The target is a PadR family transcriptional regulator from Actinomycetes.

Target sequence: MTCMTAPVKSSPLGLTVLALLHHRPLHPYGIQQLLKEWGKEQVVNVGQRAGLYRTIERLQTGGLITVRHTERDQQYPERTVYEVTDEGRAVTRQWLEQMLAVPKAEFPVFPAALSNMLMLSPDEVAPILERRRKRLAAQRAELERQNAAAPAGLPRITLIENEYLLAVVGAEERWLQGVLDDLRDGSLTWSPEMLEAFQDAAEPGADASAAHESTETAE

Starting nanobody (both chains numbered sequentially): EVQLVESGGGLVQPGRSLTLSCAASGFEISFFLMGWYRQAPGKQRELVAAIIYGGAFYADSVKGRFTISRDNAKNSIYLQMNSLRPEDTALYYCARLYPGNPSGPVVWGQGTQVTVSS

The two are predicted to dock like this:
């Protein structure tokens, strides 16, 4: 059979579901519990229950997981139990290699807002960014608390994503403190007049009118 | 209720062997990083050995002498301690850990005492 089949699109939640199913077959409620217990919500948008079920359905339709059986349990409602397939195991490795190697454009909100920050005055921006810096400081403190609470002696690999998150939050916090310092001392500043002057200097013919207006009285 | 119950500690002479057991209830050990820690008087708790899907890890001080193992059917982990030394004297704890997530709650057992002396 030579049918062209579109591959299942990779996703962080899909990868995590496949990884959990490498351990043993699970029903969707069990997957949801382990996502919570493993703290995966910190790095994966689990979303609502419907999003997890759609992810499971895509994985099954794509042949990466399969139904093992429908399970009845006195403690739990009837549930479909899934297991990873051999293709699912291979795709898990492929997705890991791709996700680790290839940067993907994500377009976060904060850089987009920064690109339009001049629409507010420096005096308006400073307290707003100070609120952000305080929130980042609290995030850094929580990540540090998590590291300090981790059992000592574990190999670094078991903490690697927390190490990454701490580095990123720390870098943004340091950058914000510098911006706040520069706003405070005036080395970072702007005004409507300054912005108009840059626009006027960039346009042809602008200098004839401006030059004559600026010269009449020295007194 | 999640519980870890250690057993098998005792007083032994140097050079002898001892096997510790940890029975888990309220969860399946196959989904977690499981480990043994120890705390000697006046010292901080330190990792002895840990076992996850795909391998085991050992502190340098016990490598070659101690072996961690897992029996998923009995929901238990074990620590085989050979060639025991006086410096192995400590309260030994079983721990449930999360692979790749330091923020997950750690579950500790009550501990079992191992004393190595003549």
């Amino acid at each position: 059979m030579t049918c062209m089949t579109a591959p299942v699109k990779s996703s962080p939640l899909g990868l995590t579901v496949l990884a959990l199913l490498h351990h043993r077959p699970l029903h969707p409620y069990g997957i949801q519990q382990l996502l919570k217990e493993w703290g995966k919500e910190q790095v994966v948008n689990v979303g609502q229950r419907a999003g997890l079920y759609r992810t499971i359905e895509r994985l099954q339709t794509g042949g990466l997981i399969t139904v093992r059986h429908t399970e009845r349990d006195q403690q739990y409602p009837e549930r479909t139990v899934y297991e990873v397939t051999d293709e699912g195991r291979a795709v898990t490795r492929q997705w890991l290699e791709q996700m680790l190697a290839v940067p993907k454009a994500e377009f976060p909100v904060f850089p987009a807002a920064l690109s339009n920050m001049l629409m507010l005055s420096p005096d308006e921006v400073a307290p707003i960014l100070e609120r952000r810096r305080k929130r980042l400081a609290a995030q850094r403190a929580e990540l540090e608390r998590q590291n300090a609470a981790a059992p000592a002696g574990l190999p670094r690999i078991t903490l690697i994503e927390n190490e990454y998150l701490l580095a990123v939050v720390g870098a943004e916090e340091r950058w914000l403190q510098g911006v706040l310092d520069d706003l405070r001392d005036g080395s970072l500043t702007w005004s409507p007049e300054m912005l108009e002057a840059f626009q006027d200097a960039a346009e042809p013919g602008a200098d004839a009118s401006a030059a004559h207006e600026s010269t009449e009285t020295a007194e | 209720e999640v519980q870890l119950v250690e057993s098998g500690g005792g007083l032994v002479q140097p050079g002898r062997s001892l096997t510790l057991s940890c029975a888990a209830s309220g969860f399946e050990i196959s989904f977690f990083l499981m480990g043994w820690y120890r705390q000697a008087p006046g010292k901080q708790r330190e990792l002895v050995a840990a076992i996850i899907y795909g391998g085991a890890f050992y502190a340098d001080s016990v490598k070659g002498r101690f072996t961690i193992s897992r029996d998923n059917a009995k929901n238990s982990i074990y620590l085989q301690m050979n060639s025991l030394r006086p410096e192995d004297t400590a309260l030994y704890y079983c721990a449930r850990l999360y692979p790749g997530n330091p923020s997950g709650p750690v579950v500790w057992g009550q501990g079992t005492q191992v004393t190595v002396s003549s």

All structures and binding outcomes here are computed predictions, not measurements.

Round 1 is E28F/S30E/F32W, and the variant's engagement with the target is predicted to intensify. In CDR1, F28 gives up a salt bridge to target R24 and rests against it instead. E30 takes over that bridge, which serine could not make, and adds a backbone hydrogen bond to target H23. The larger W32 lies against target E37 and W38, which F32 only grazed. This becomes the template for further edits.

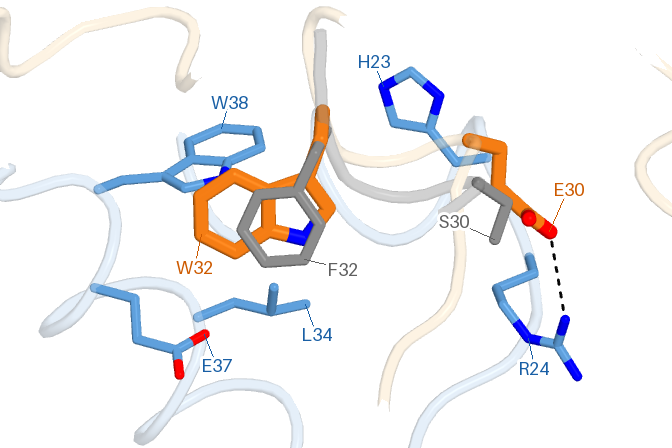
F32W and S30E beside target H23, R24, E37 and W38, with old side chains gray, new ones orange and target residues blue. Dashes in these pictures mark polar contacts in a single prediction; only those that persist from model to model count as bonds in the text.

Round 2 tries E30Y/F31E/F57L, predicted to bind far more loosely. No reliable pose emerges, so only the old contacts offer clues. Tyrosine cannot keep the salt bridge to target R24, and F31E puts a charge where a ring sat among the target's hydrophobic L20, L26, L34 and W38. Either could be costly, and the template stays.

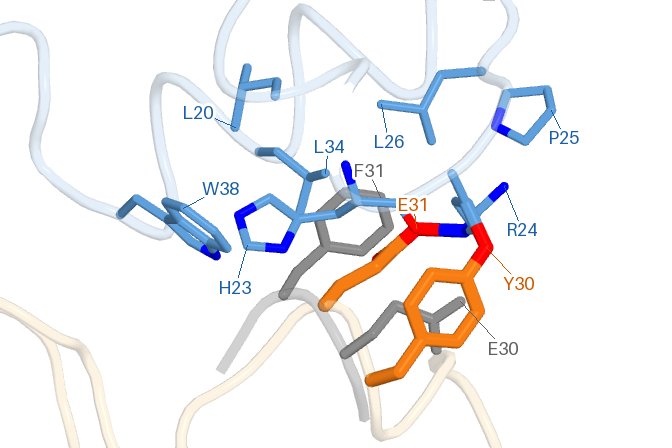
F31E and E30Y with target L20, H23, R24, L26, L34 and W38.

Due to F57L/G100T/S103D in round 3, the modelled interaction is badly undermined, and the binder cannot be placed with confidence. In the template, F57 in CDR2 meets target P155, while in CDR3, S103 meets target Q146 and G100 skims target T158, E161 and N162. A branched threonine may not fit where glycine does, but that is a guess. Nothing carries forward.

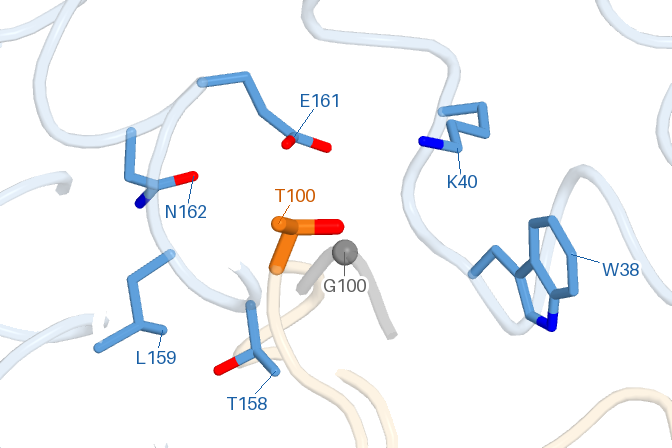
G100T near target T158, E161 and N162, with the variant laid onto the earlier design's pose.

After F28L/E30D/S103G in round 4, the binder is expected to bind about as before. L28 still leans on target R24, and the shorter D30 keeps both the salt bridge and the backbone hydrogen bond. G103 loses serine's packing against target Q146 with no evident net cost. The template is unchanged.

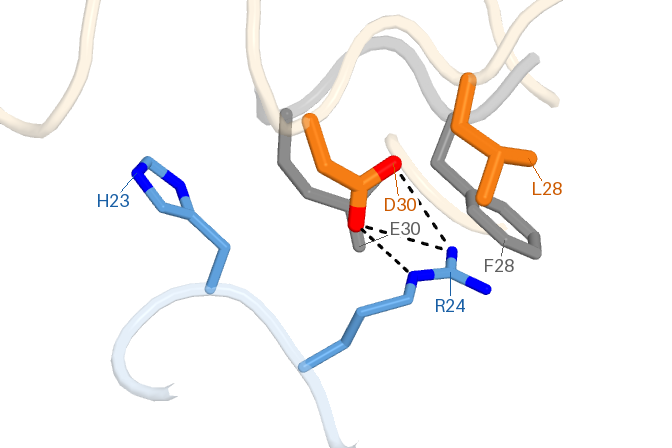
E30D and F28L next to target H23 and R24.

With F31L applied alone in round 5, binding is predicted to be enhanced. Leucine keeps the contacts with target R24, L26 and L34 and the backbone hydrogen bond to target W38, while shedding the ring's packing on target L20, H23 and W38. Binder Y53 also picks up target H22. Presumably the smaller, more flexible side chain fits this hydrophobic patch more comfortably. L31 joins the template.

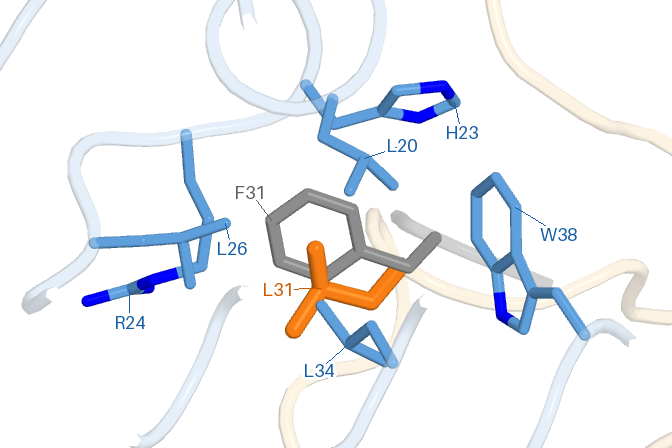
F31L among target L20, H23, R24, L26, L34 and W38.

Round 6 brings F28M/E30D/W32Y, and modelled engagement remains about steady. M28 and D30 preserve the contacts with target R24. Y32 trades tryptophan's packing on target E37 for a hydrogen bond, and binder N101 gains contacts with target E37 and W38. These look like even exchanges, and none is kept.

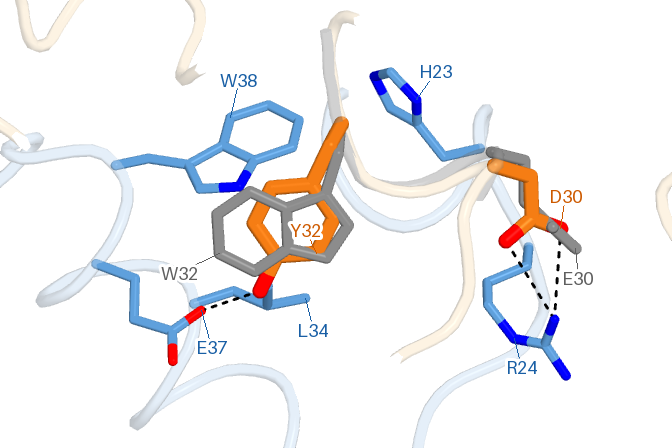
E30D and W32Y with target H23, R24, E37 and W38.

As for F28L/E30G/L31F in round 7, the binder is expected to hold the target much more loosely. L28 still touches target R24, but G30 loses the salt bridge and the hydrogen bond to target H23. F31 regains its broad contacts, yet reverses the previous improvement. Losing the acid plausibly compounds that reversal, so the round 5 template stands.

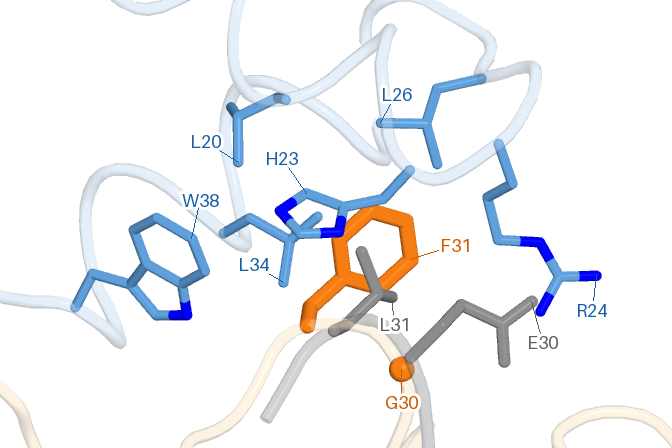
L31F and E30G with target H23, R24, L26, L34 and W38.

Due to Y98A/S103G/P105N in round 8, the computed interaction is reinforced. In CDR3, A98 sits against target W38, whereas tyrosine lay on target E37. N105 hydrogen-bonds to that glutamate's backbone, where proline had no steady contact, and G103 stays peripheral. Binder W32, L33 and I52 gain target L34, T158 and P155 respectively, so a less bulky, less rigid loop may let the whole face settle. All three replacements enter the template.

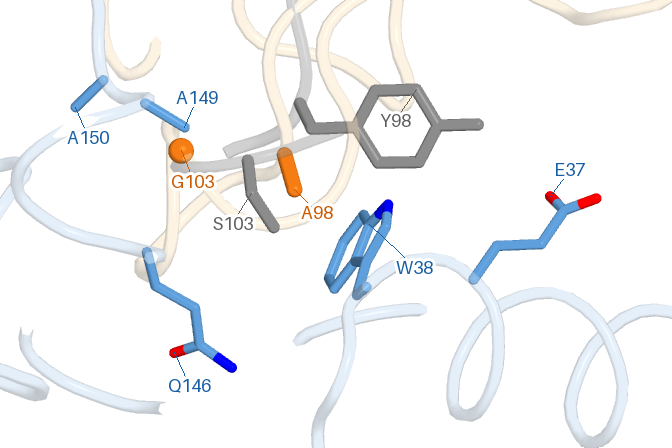
S103G and Y98A with target E37, W38, Q146, A149 and A150.

After E30V/W32R/I52V in round 9, the binder is predicted to bind far more loosely, with no dependable pose. Valine removes the charge that paired with target R24, and arginine replaces a broad ring lying on target L34, E37 and W38. I52V also shortens a CDR2 side chain that reached target P155 and T158. Any of these could contribute, and all are dropped.

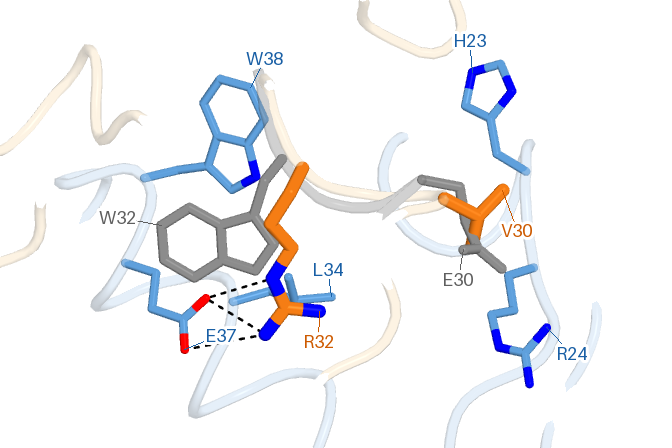
W32R and E30V with target H23, R24, L34, E37 and W38.

With E30Y/W32R/G100K applied in round 10, predicted binding is sharply reduced, and again the placement is uncertain. The same acid and tryptophan are gone, while lysine adds bulk and charge near target K40, T158, E161 and N162. Its effect cannot be separated from the CDR1 changes. The template stays.

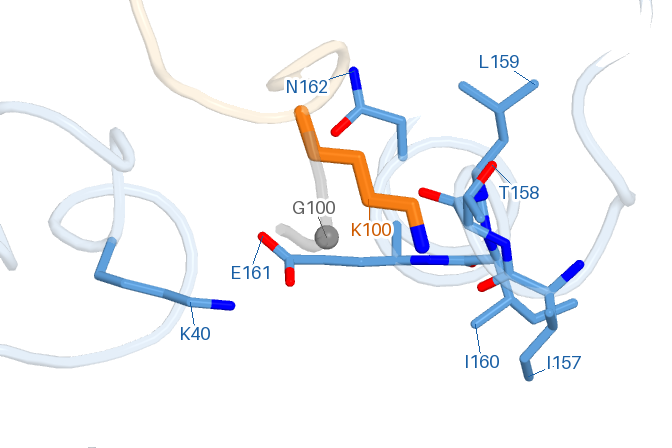
G100K near target K40, T158, E161 and N162, with the variant laid onto the earlier design's pose.

In round 11, the E30L/I52L/N101M variant's computed engagement fades a great deal. L30 only brushes target H23 and R24, and L52, branched differently from isoleucine, lets go of target P155 and T158. M101 swaps hydrogen bonds to target Q146 and N162 for packing on target Q42 and E161. Binder L31 also loses its backbone bond to target W38. The added hydrophobicity apparently cannot repay the lost polar contacts, and nothing is kept.

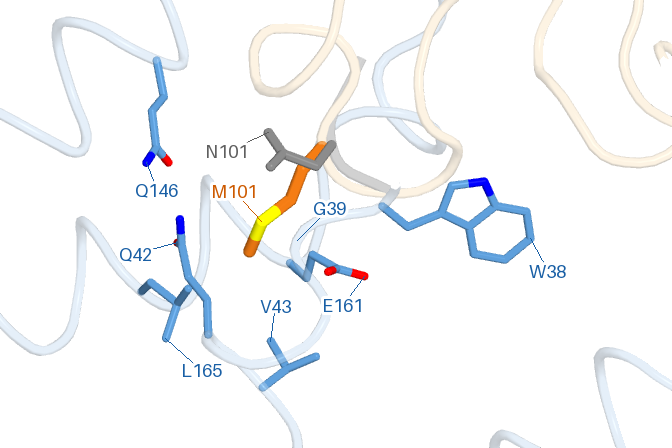
N101M with target Q42, Q146 and E161.

Round 12 tests L31V/F57A/G103Y, modelled as binding much more loosely. The shorter V31 no longer reaches target L26, and A57 still touches target P155 but has little surface to offer. Y103 adds packing on target Q146, A149 and A150, while binder I52, L97 and N101 lose contacts. Trimmed hydrophobic side chains or a crowded loop could be responsible. The template holds.

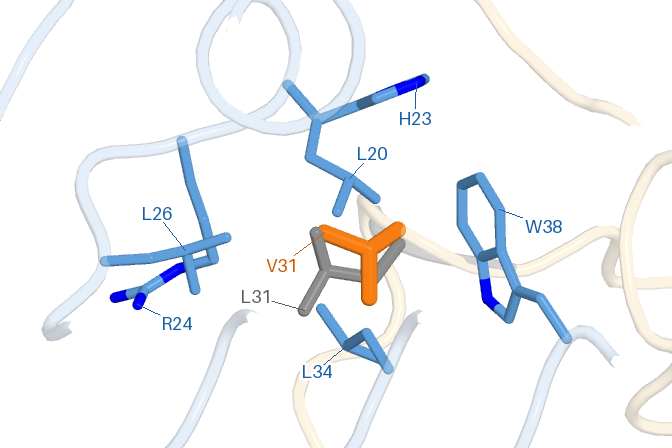
L31V among target H23, R24, L26, L34 and W38.

Due to E30D/L31F/W32Y in round 13, the predicted interaction is undermined. The contacts hardly explain it: D30 keeps the salt bridge, F31 touches more of the target, and Y32 hydrogen-bonds to target E37. Since E30D and W32Y were tolerated in round 6, the return to phenylalanine is the likeliest cause. The round 8 template remains.

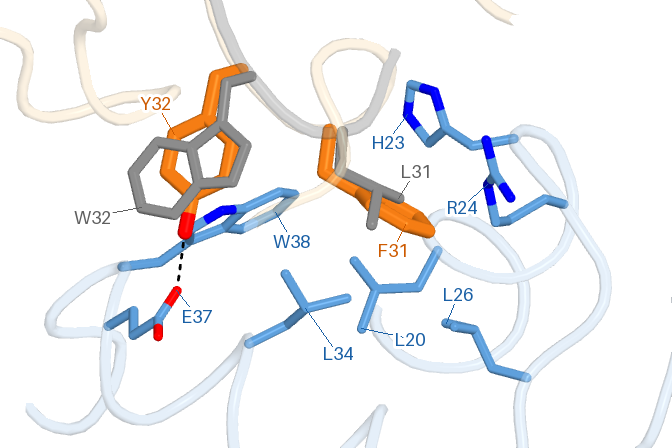
L31F and W32Y with target L20, L26, L34, E37 and W38.

After Y53D/L97M/G104K in round 14, the binder is predicted to bind more tightly. D53 in CDR2 just reaches target H23, where tyrosine had no lasting contact. M97 keeps leucine's partners, target P151 and L154, and K104 lies against target G39, whereas glycine only skirted target Q146. Binder N101 loses its bond to target N162. These modest shifts single out no cause, but the set becomes the template.

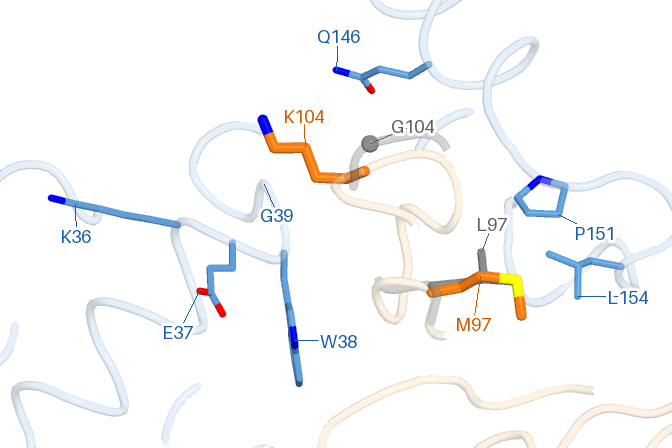
L97M and G104K with target G39, Q146, P151 and L154.

With F28N/N101D/P102D applied in round 15, binding is expected to be greatly reduced. N28 scarcely meets target R24, and D101 loses the hydrogen bond to target Q146. D102 leaves proline's seat on target A150, L154, T158 and L159 and ends up near target E142, where like charges probably repel. Binder E30 also loses its bond to target H23. The variant is set aside.

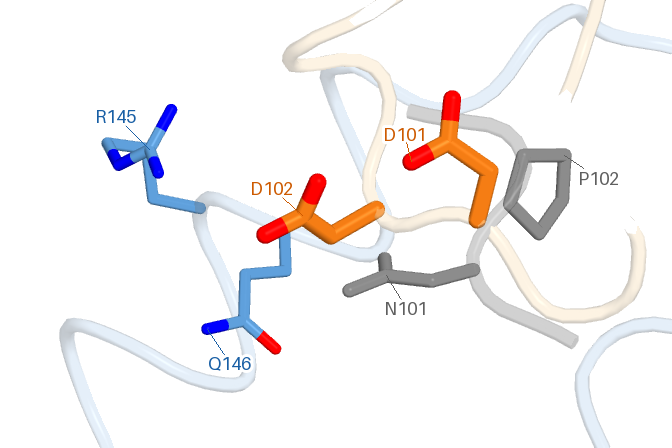
P102D and N101D near target R145 and Q146, with the old binder laid onto the new pose.

In round 16, the P99Y/P102Q/G103V variant's modelled engagement fades steeply. Y99 keeps target W38 and adds target H23, and V103 gains target A150, P151 and L159. However, Q102 exchanges all of proline's packing for a hydrogen bond to target N162, and binder I52 and W108 lose contacts. As in round 15, losing the compact, rigid proline may be the problem. The template stays.

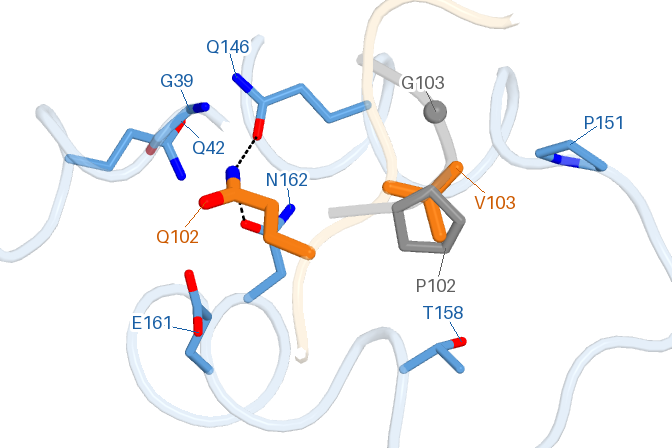
P102Q and G103V with target P151, T158 and N162, with the old binder laid onto the new pose.

The best design is the round 14 template, carrying E28F/S30E/F31L/F32W/Y53D/L97M/Y98A/S103G/G104K/P105N. It is predicted to bind far better than the start, with a confidently modelled interface.

Final sequence: EVQLVESGGGLVQPGRSLTLSCAASGFFIELWLMGWYRQAPGKQRELVAAIIDGGAFYADSVKGRFTISRDNAKNSIYLQMNSLRPEDTALYYCARMAPGNPGKNVVWGQGTQVTVSS

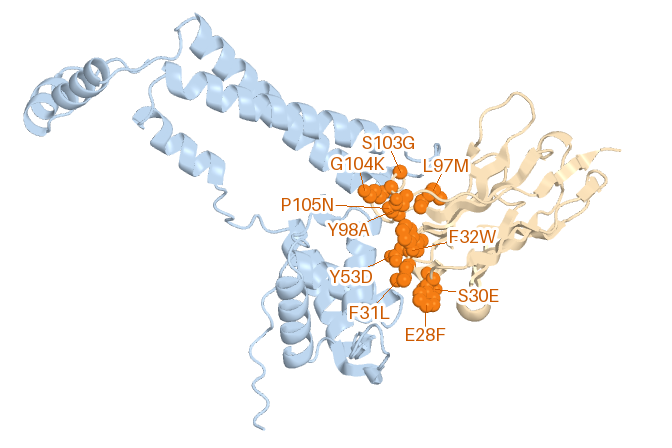
The whole final complex, with the target pale blue, the binder pale orange and side chains that differ from the start as orange spheres.

Against this target, the predictions favor a CDR1 with an acid at position 30, either E or D, to pair with target R24, and a hydrophobic F, L or M at 28 resting on the same arginine. They prefer leucine to phenylalanine at binder position 31, against target L26 and L34, which is the only preference tested in isolation. At binder position 32, an aromatic W or Y suits the surface around target E37 and W38.

They also favor nonpolar cover for the target's P151 to P155 loop and nearby T158, supplied by binder L33, Y37, L47, I52, F57, M97, V106 and W108. In CDR3, the favored combination has small residues at 98, 100 and 103, proline at 102, and asparagines at 101 and 105 that hydrogen-bond to target Q146 and the target's E37 backbone.

On the binder, the predictions argue against removing the acid at 30, putting a charge at 31 or 32, altering I52, shrinking F57, enlarging G100 or replacing P102. Each of those came with other replacements, so treat them as warnings whose individual costs are unknown.